The target was the transcription regulator PadR N-terminal domain-containing protein from Gemmatimonadota.

Target sequence: MRQTAMKSHWFHILLSLADSDLHGTAIMEEVLDRTDRQLRLWPGKLYGALREMTDAGLIGEVAAPDGAPTEGGKRRFYSITREGRMELAEEVERLATIVRIAEAKGAGPRTA

Starting minibinder sequence: SDKEFLKFLSEAFAAFSDAMDVIEDGMEKFGDISKRIRDIAEAKMNELDELGEQGASEEELRKQYREFFKRLAQ

Co-folded model of the target and the binder:
């Protein structure tokens, strides 16, 4: 059970990998777009996060699909593991609980 | 442009990843020395990231990344 926040960049990386295997460039682009340019994954931060998450068993490195460009870092694709999906789901549940609390206090998103 | 900057960062990530592969190959042969080099290289990349986060110009970042990779190749 997740009691504390996942690191925001770990959350966004796992979320990007939830439905597709991606190379590092694609992860950078999707996270920047998803967050309305609020979260830029700088090269060192991305490399460190991917290494740590691999070591923790949340993602794994997989080969690029046949016919994909292999130039530079595009040879390495990353895939979310079963443990990674479980950790992502727990973080989503934690966030959903916080949203319910905020709505109960009148602080949540307003809908007509 | 923002697309050119994202392309630059993506290329820096790719180059760093390739350099770390070389260092990791050395870890099987040279053990603690290669691990220390990896740690130093990662710390330097984090410093360059911090420069970018603090608003350093693209020109300054390109210069710093190029100098870093030149040194790492040695």
């Amino acid at each position: 059970m997740r009691q504390t926040a996942m690191k925001s960049h770990w959350f966004h990386i796992l979320l990007s990998l939830a439905d597709s295997d991606l190379h590092g460039t694609a992860i950078m682009e999707e996270v920047l777009d998803r967050t309305d340019r609020q979260l830029r994954l700088w090269p060192g931060k991305l490399y460190g996060a991917l290494r740590e998450m691999t070591d923790a068993g949340l993602i794994g490195e997989v080969a690029a699909p046949d016919g994909a460009p292999t130039e530079g870092g595009k040879r390495r694709f990353y895939s979310i593991t079963r443990e990674g999906r479980m950790e992502l789901a727990e973080e989503v549940e934690r966030l959903a609980t916080i949203v319910r609390i905020a709505e109960a206090k009148g602080a949540g998103p307003r809908t007509a | 442009s923002d697309k050119e900057f994202l392309k630059f960062l993506s290329e820096a990530f790719a180059a760093f990843s390739d350099a770390m592969d070389v260092i990791e190959d050395g870890m099987e042969k040279f053990g603690d020395i290669s691990k220390r080099i990896r740690d130093i290289a990662e710390a330097k990349m984090n410093e360059l990231d911090e420069l970018g986060e603090q608003g350093a110009s693209e020109e300054e970042l390109r210069k710093q990344y190029r100098e870093f990779f030149k040194r790492l190749a040695q």

All structures and changes in binding described here were predicted by computation, and none was measured in an experiment.

## Variant 1: G52->S

G52->S, in the binder's second helix, ranked lower than the starting design, which remained the template. Glycine had only grazed the target's W42. Serine packed against that tryptophan, but binder L61 lost its own contact with the ring. Even a small side chain here may have disturbed how the binder enclosed W42.

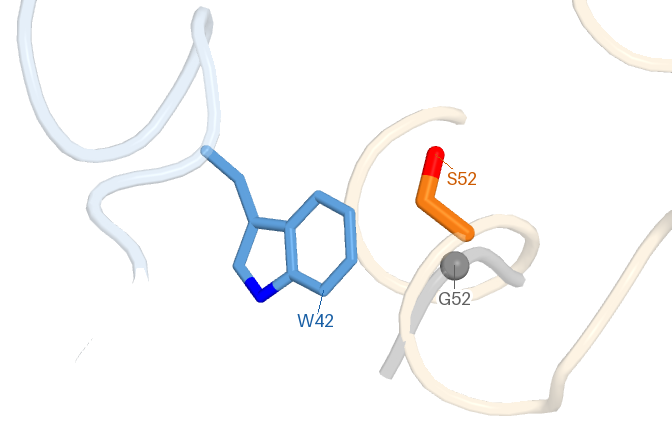
G52->S beside target W42, with the old side chain in gray, the new one in orange and target residues in blue. These views use one predicted model apiece and draw its polar contacts as dashes; the text goes by what most predictions agree on, which may be fewer bonds.

## Variant 2: M20->Q/M45->Q

The pair M20->Q/M45->Q ranked far lower than the template and was dropped. Binder M20, in the first helix, had rested on target Y47, and binder M45, in the second, on target P43 and G44. The variant could not be placed reliably on the target. Glutamine is close to methionine in length, so polar amides on these nonpolar surfaces were a plausible cause, though neither mutation was tested alone.

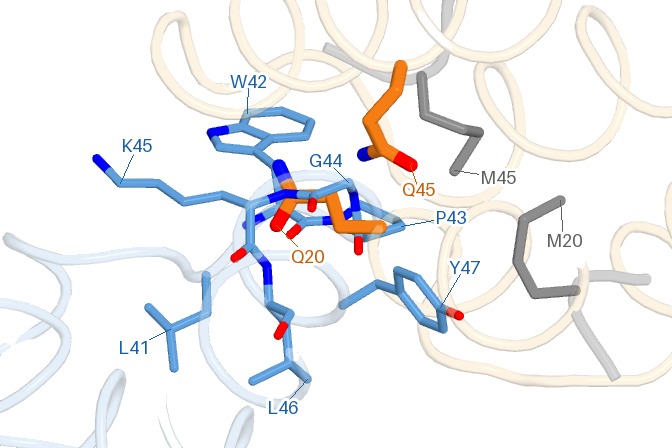
M20->Q/M45->Q laid onto the template's pose, near target W42, P43, G44 and Y47.

## Variant 3: A14->Y/E24->W/G52->M

A14->Y/E24->W/G52->M was computed to be strongly unfavorable, leaving the template unchanged. Binder A14 had sat against target G72, while binder E24 had skimmed target Y47 and R51, and binder G52 had lain at the edge of target W42. All three side chains grew, and no dependable binding arrangement emerged. Crowding was a reasonable suspect, but it could not be traced to one position.

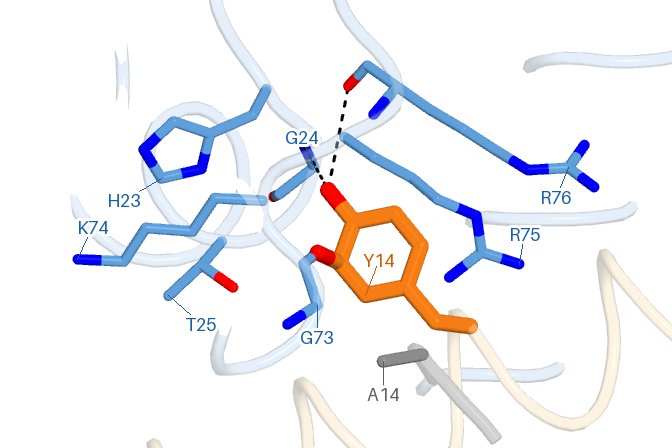
A14->Y near target G24, T25 and the loop from G73 to R76.

## Variant 4: A14->D

A14->D, in the first helix, ranked higher and became the template. Alanine's packing on target G72 gave way to light contact between the aspartate and target G73 and R76. Elsewhere, binder E53 gained a hydrogen bond to target W42. Aspartate formed no salt bridge, but its negative charge probably suited a target loop carrying K74, R75 and R76.

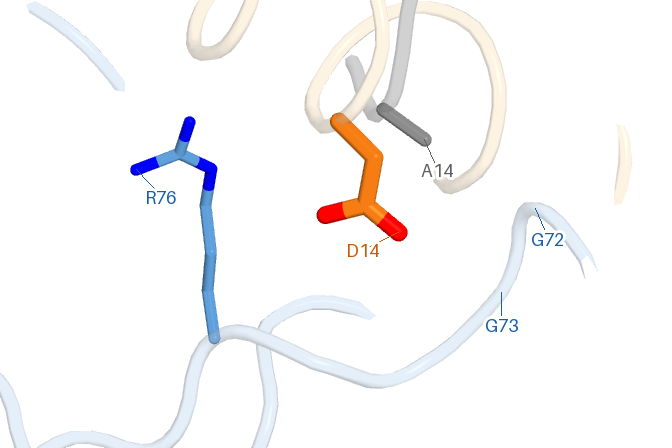
A14->D beside target G72, G73 and R76.

## Variant 5: D49->L

With D49->L, the design ranked far lower, and the template was kept. Binder D49, in the second helix, had packed on target W42 and G44 and hydrogen-bonded to the backbone of G44 and K45. With leucine, the binder's placement became uncertain. Those target residues lie at the start of a helix, where free backbone NH groups welcome a carboxylate. Leucine cannot accept hydrogen bonds, which likely explained the loss.

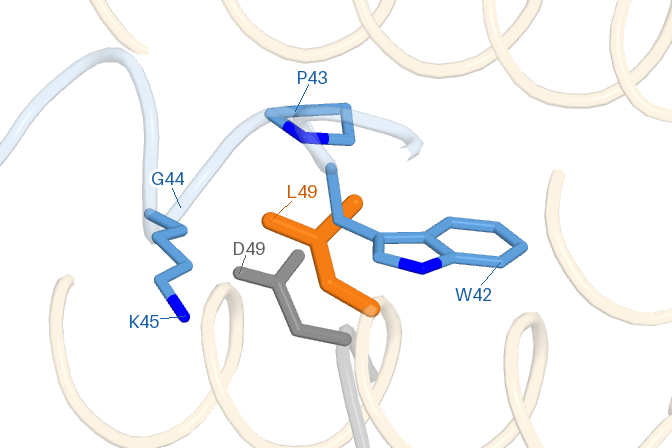
D49->L laid onto the template's pose, next to target W42, P43, G44 and K45.

## Variant 6: L6->D/M45->N/D49->T

L6->D/M45->N/D49->T also fell far below the template and was discarded. Binder L6, in the first helix, had packed on target M28 and E29, so aspartate risked both losing nonpolar contact and meeting a like charge. Asparagine shortened the side chain that had covered target P43 and G44, and threonine removed the carboxylate that had held the target backbone. No trustworthy complex was predicted, and any of these changes could have contributed.

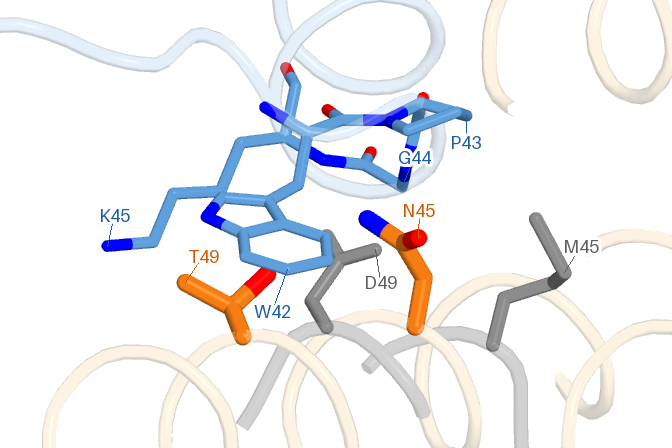
D49->T and M45->N near target W42, P43, G44 and K45.

## Variant 7: F13->E/Y65->F

The computed effect of F13->E/Y65->F was highly unfavorable, so the template stayed. Binder F13 had reached from the first helix into a pocket lined by target G24, M28, P43, L46, Y47, L50 and Y78. Binder Y65, in the third helix, had touched target P43. The variant found no well-defined position. A charge in that hydrophobic pocket seemed more damaging than the loss of a tyrosine hydroxyl, although the two were not separated.

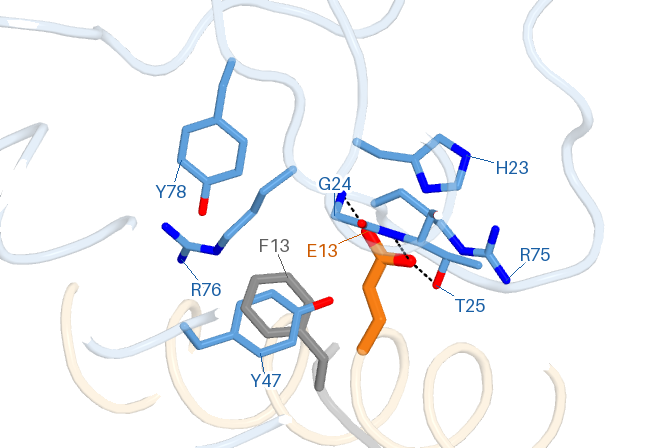
F13->E with target residues including G24, T25, Y47 and Y78.

## Variant 8: L61->Y

L61->Y, in the third helix, ranked about level with the template and was not adopted. Tyrosine packed on target W42 as leucine had, while binder Y65 lost contact with target P43. The position appeared to tolerate either an aliphatic or an aromatic partner for the tryptophan, with no net benefit from the larger ring.

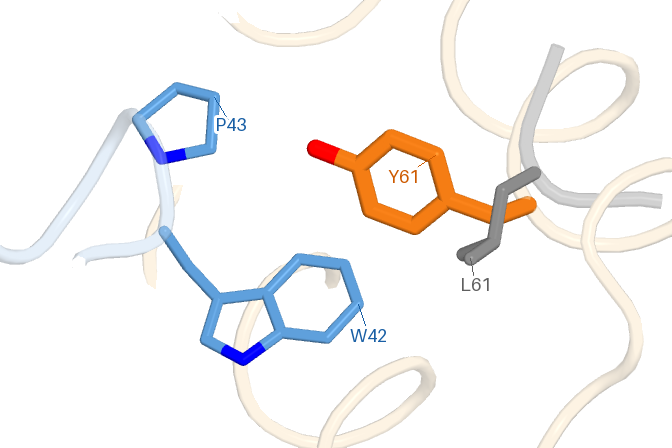
L61->Y beside target W42 and P43.

## Variant 9: F16->K

The mutation F16->K was computed to be very unfavorable and was rejected. Binder F16, in the first helix, had lain against target Y47. Lysine made no consistent contact with the target, and the binder settled into a different pose. Losing the aromatic packing, perhaps together with adding positive charge to the binding face, seemed to have undermined the original arrangement.

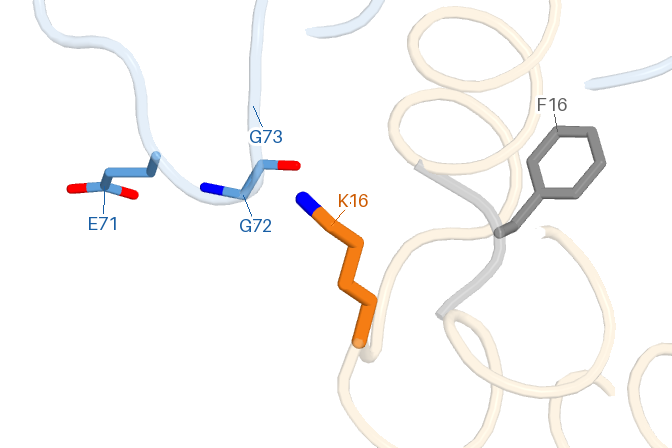
F16->K with the old binder laid onto the new pose, near target E71, G72 and G73.

## Variant 10: E24->D/F69->L

E24->D/F69->L ranked higher, and both mutations entered the template. In the first helix, glutamate had only brushed target Y47 and R51, whereas the shorter aspartate formed a salt bridge with R51. Binder position 69, in the third helix, had no lasting target contact with either side chain. New packing also appeared between binder L9, A12 and R38 and target M28, P43 and R51, respectively. The salt bridge was the most direct explanation, but an indirect contribution from F69->L remained possible.

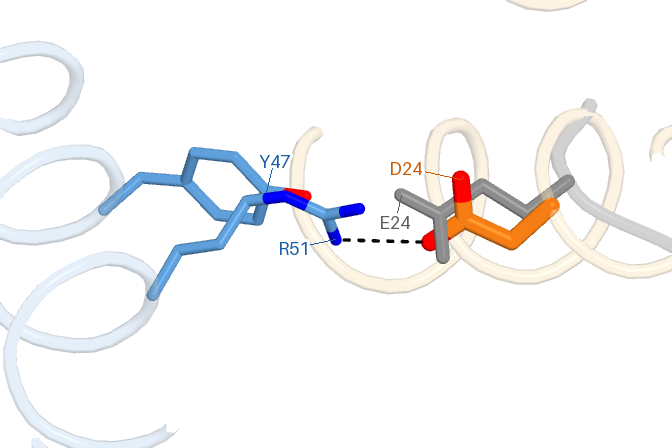
E24->D beside target Y47 and R51.

## Variant 11: F13->V/D21->W

The first-helix mutations F13->V/D21->W ranked below the template and were not kept. Valine still met target P43, L46 and Y47 but no longer reached L50 or Y78. Tryptophan replaced binder D21's salt bridge to target R76 with a glancing contact. Target R51 also switched its salt bridge from binder D24 to binder E42. An underfilled pocket and a lost charge pair could each have lowered the ranking.

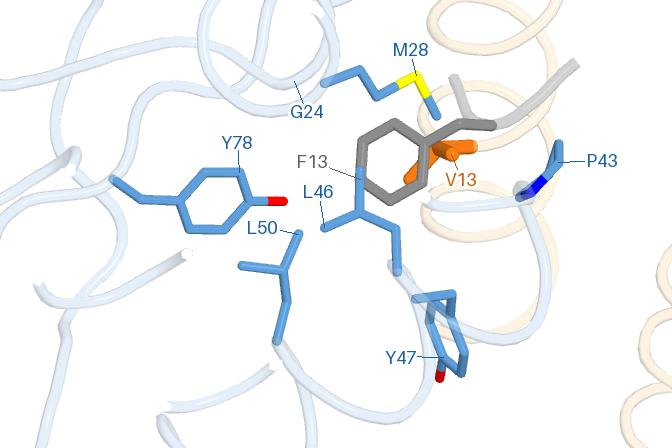
F13->V in the target pocket around P43, L46, Y47, L50 and Y78.

## Variant 12: K70->R

K70->R was computed to be roughly neutral, and the template retained lysine. Neither side chain at this third-helix position held a contact with the target. Swapping one positive residue for another away from the interface gave little reason to expect a change.

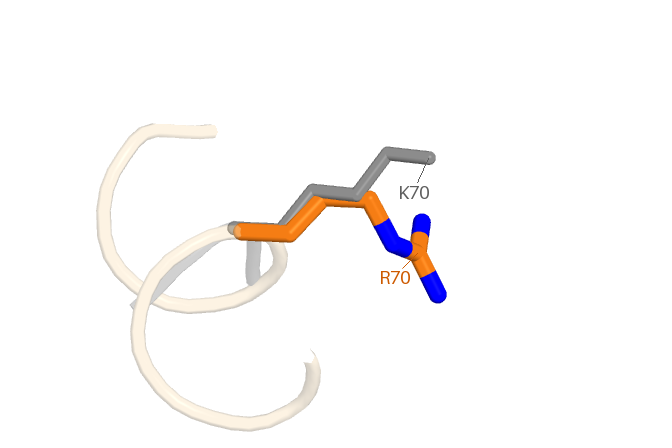
K70->R, with no target residue close enough to be drawn.

## Variant 13: L9->A/F13->W

Combining L9->A/F13->W in the first helix gave a far lower ranking, so the template stood. Alanine kept contact with target M28 and P43 but lost W42. Tryptophan spread onto target G24, T25 and M28 while leaving Y78. Binder S10 lost its hydrogen bonds to target T25, and binder S17 came away from target Y47. Gains elsewhere, including binder F8 on target W42 and a salt bridge from binder D24 to target R76, did not compensate. The larger ring may have displaced the helix, or the shortened residue 9 may have weakened its seating.

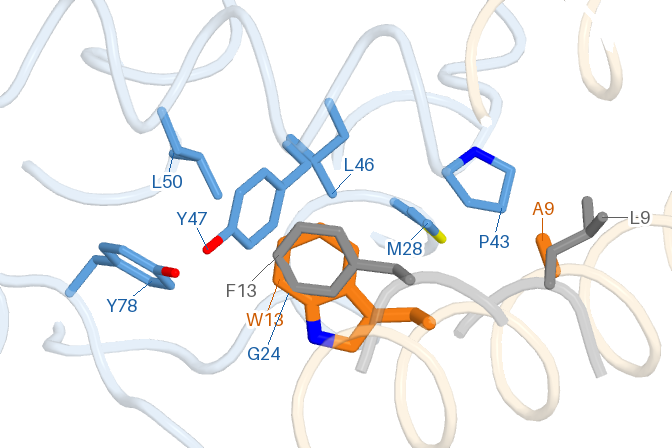
F13->W/L9->A near target G24, M28, P43, L46 and Y47.

## Variant 14: A12->M/F16->Y

A12->M/F16->Y left the ranking essentially unchanged and was not carried forward. Both first-helix positions kept their partners, with methionine on target P43 and tyrosine on target Y47. Binder R38 stopped packing on target R51. Unlike lysine, tyrosine preserved a ring at position 16, which supported the idea that aromatic packing mattered there.

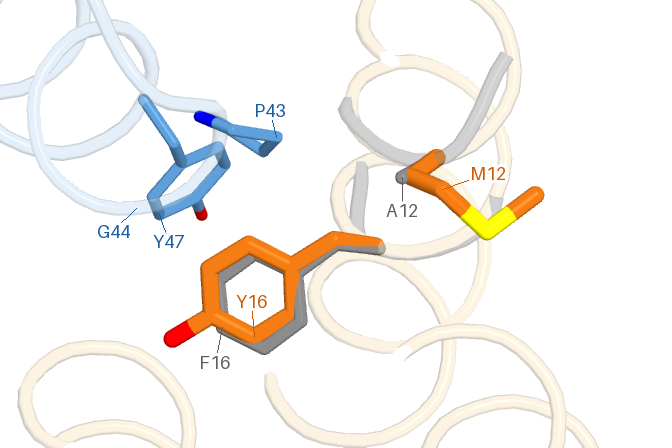
F16->Y/A12->M beside target P43, G44 and Y47.

## Variant 15: L9->E

On its own, L9->E was computed to be strongly unfavorable, and the template kept leucine. Glutamate touched the same target residues, M28, W42 and P43, and added a salt bridge to target R40. However, binder F5 lost its packing on target W42, and binder R38 its packing on target R51. The new charge pair probably could not repay the cost of placing a carboxylate among nonpolar side chains.

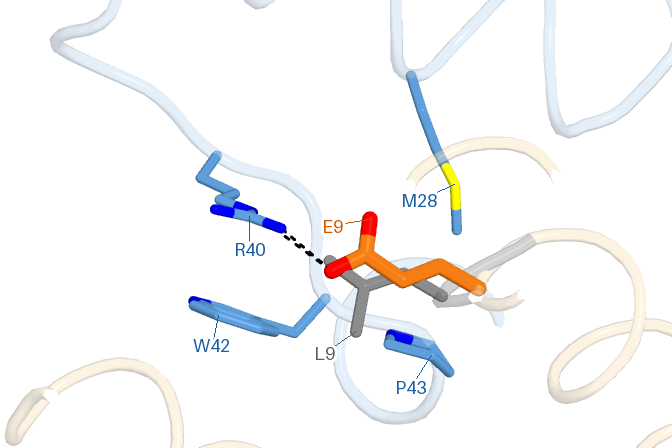
L9->E among target M28, R40, W42 and P43.

## Variant 16: L6->M/M20->G/E53->Q

L6->M/M20->G/E53->Q ranked much lower than the template and was set aside. Methionine preserved packing on target M28 and E29, but glycine almost abandoned target Y47, and glutamine in the second helix touched target W42 without glutamate's hydrogen bond. Binder F16 gained target P43 and G44, and binder M45 gained target Y47. Meanwhile, binder L9, S10 and S17 lost interactions with target M28, the T25 backbone and Y47, respectively. Glycine may also have destabilized the first helix, though no single cause was isolated.

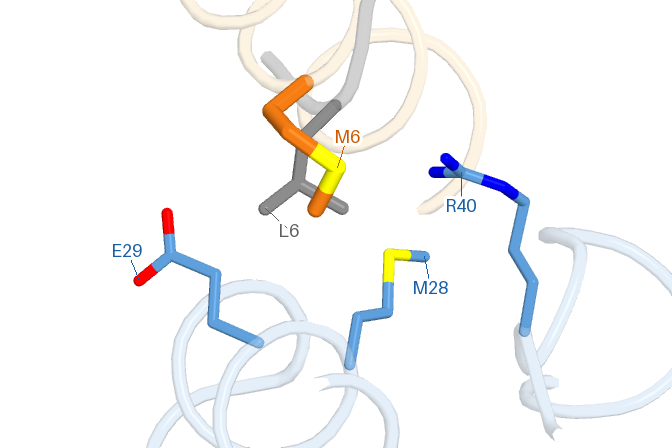
L6->M near target M28, E29 and R40.

## Variant 17: D2->E/A56->V/Q64->R

D2->E/A56->V/Q64->R was computed to be favorable and became the template. At the start of the first helix, glutamate kept the salt bridge to target R37 and added packing on target L32, although it also approached the like-charged target D33. Binder positions 56, in a loop, and 64, in the third helix, made no persistent target contact before or after. Binder K7 gained packing on target G72, and binder S10 packed on target G73 and hydrogen-bonded to its backbone. Glutamate's longer reach may have helped, but the gain belonged to the three mutations together.

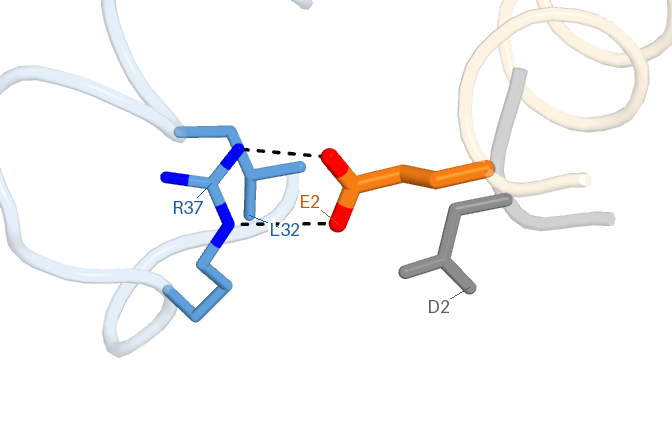
D2->E beside target L32 and R37.

## The resulting design and the target's preferences

Variant 17 was the best design overall. It carried D2->E/A14->D/E24->D/A56->V/Q64->R/F69->L, ranked far higher than the starting design and had a confidently predicted interface.

Final sequence: SEKEFLKFLSEAFDAFSDAMDVIDDGMEKFGDISKRIRDIAEAKMNELDELGEQGVSEEELRKRYREFLKRLAQ

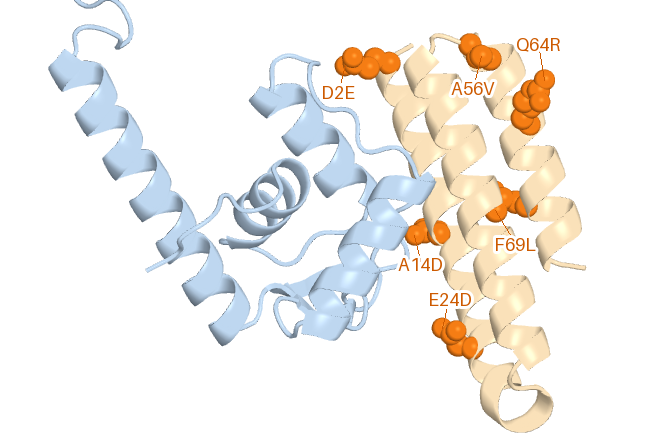
The final complex, with the target in pale blue, the binder in pale orange and side chains that differ from the start as orange spheres.

The predictions favored a nonpolar center on the binder's first helix. Binder F13 filled the pocket formed by target P43, L46, Y47, L50 and Y78, and every variant replacing it ranked lower, though each carried another mutation. Leucine suited binder position 9 against target M28, W42 and P43, and an aromatic ring suited position 16 against Y47. Binder M20 and M45 extended this surface, and L61 covered target W42, where tyrosine was also tolerated.

Around that center, the predictions favored well-placed polar groups. Binder D49 held the target backbone at G44 and K45, while binder S10 and E53 hydrogen-bonded to target T25 and W42, respectively. Acidic residues at binder positions 2, 14, 18, 21 and 24 faced the target's R37, R51, R75 and R76, with A14->D the only favorable mutation tested alone.

The clearest changes to avoid were glutamate at binder position 9, lysine at 16, leucine at 49 and, less severely, serine at 52. Variants that stripped methionine from 20 or 45 also fared poorly, always alongside other changes. Overall, the predictions favored keeping the hydrophobic center and backbone hydrogen bonds intact while tuning acidic side chains at the rim.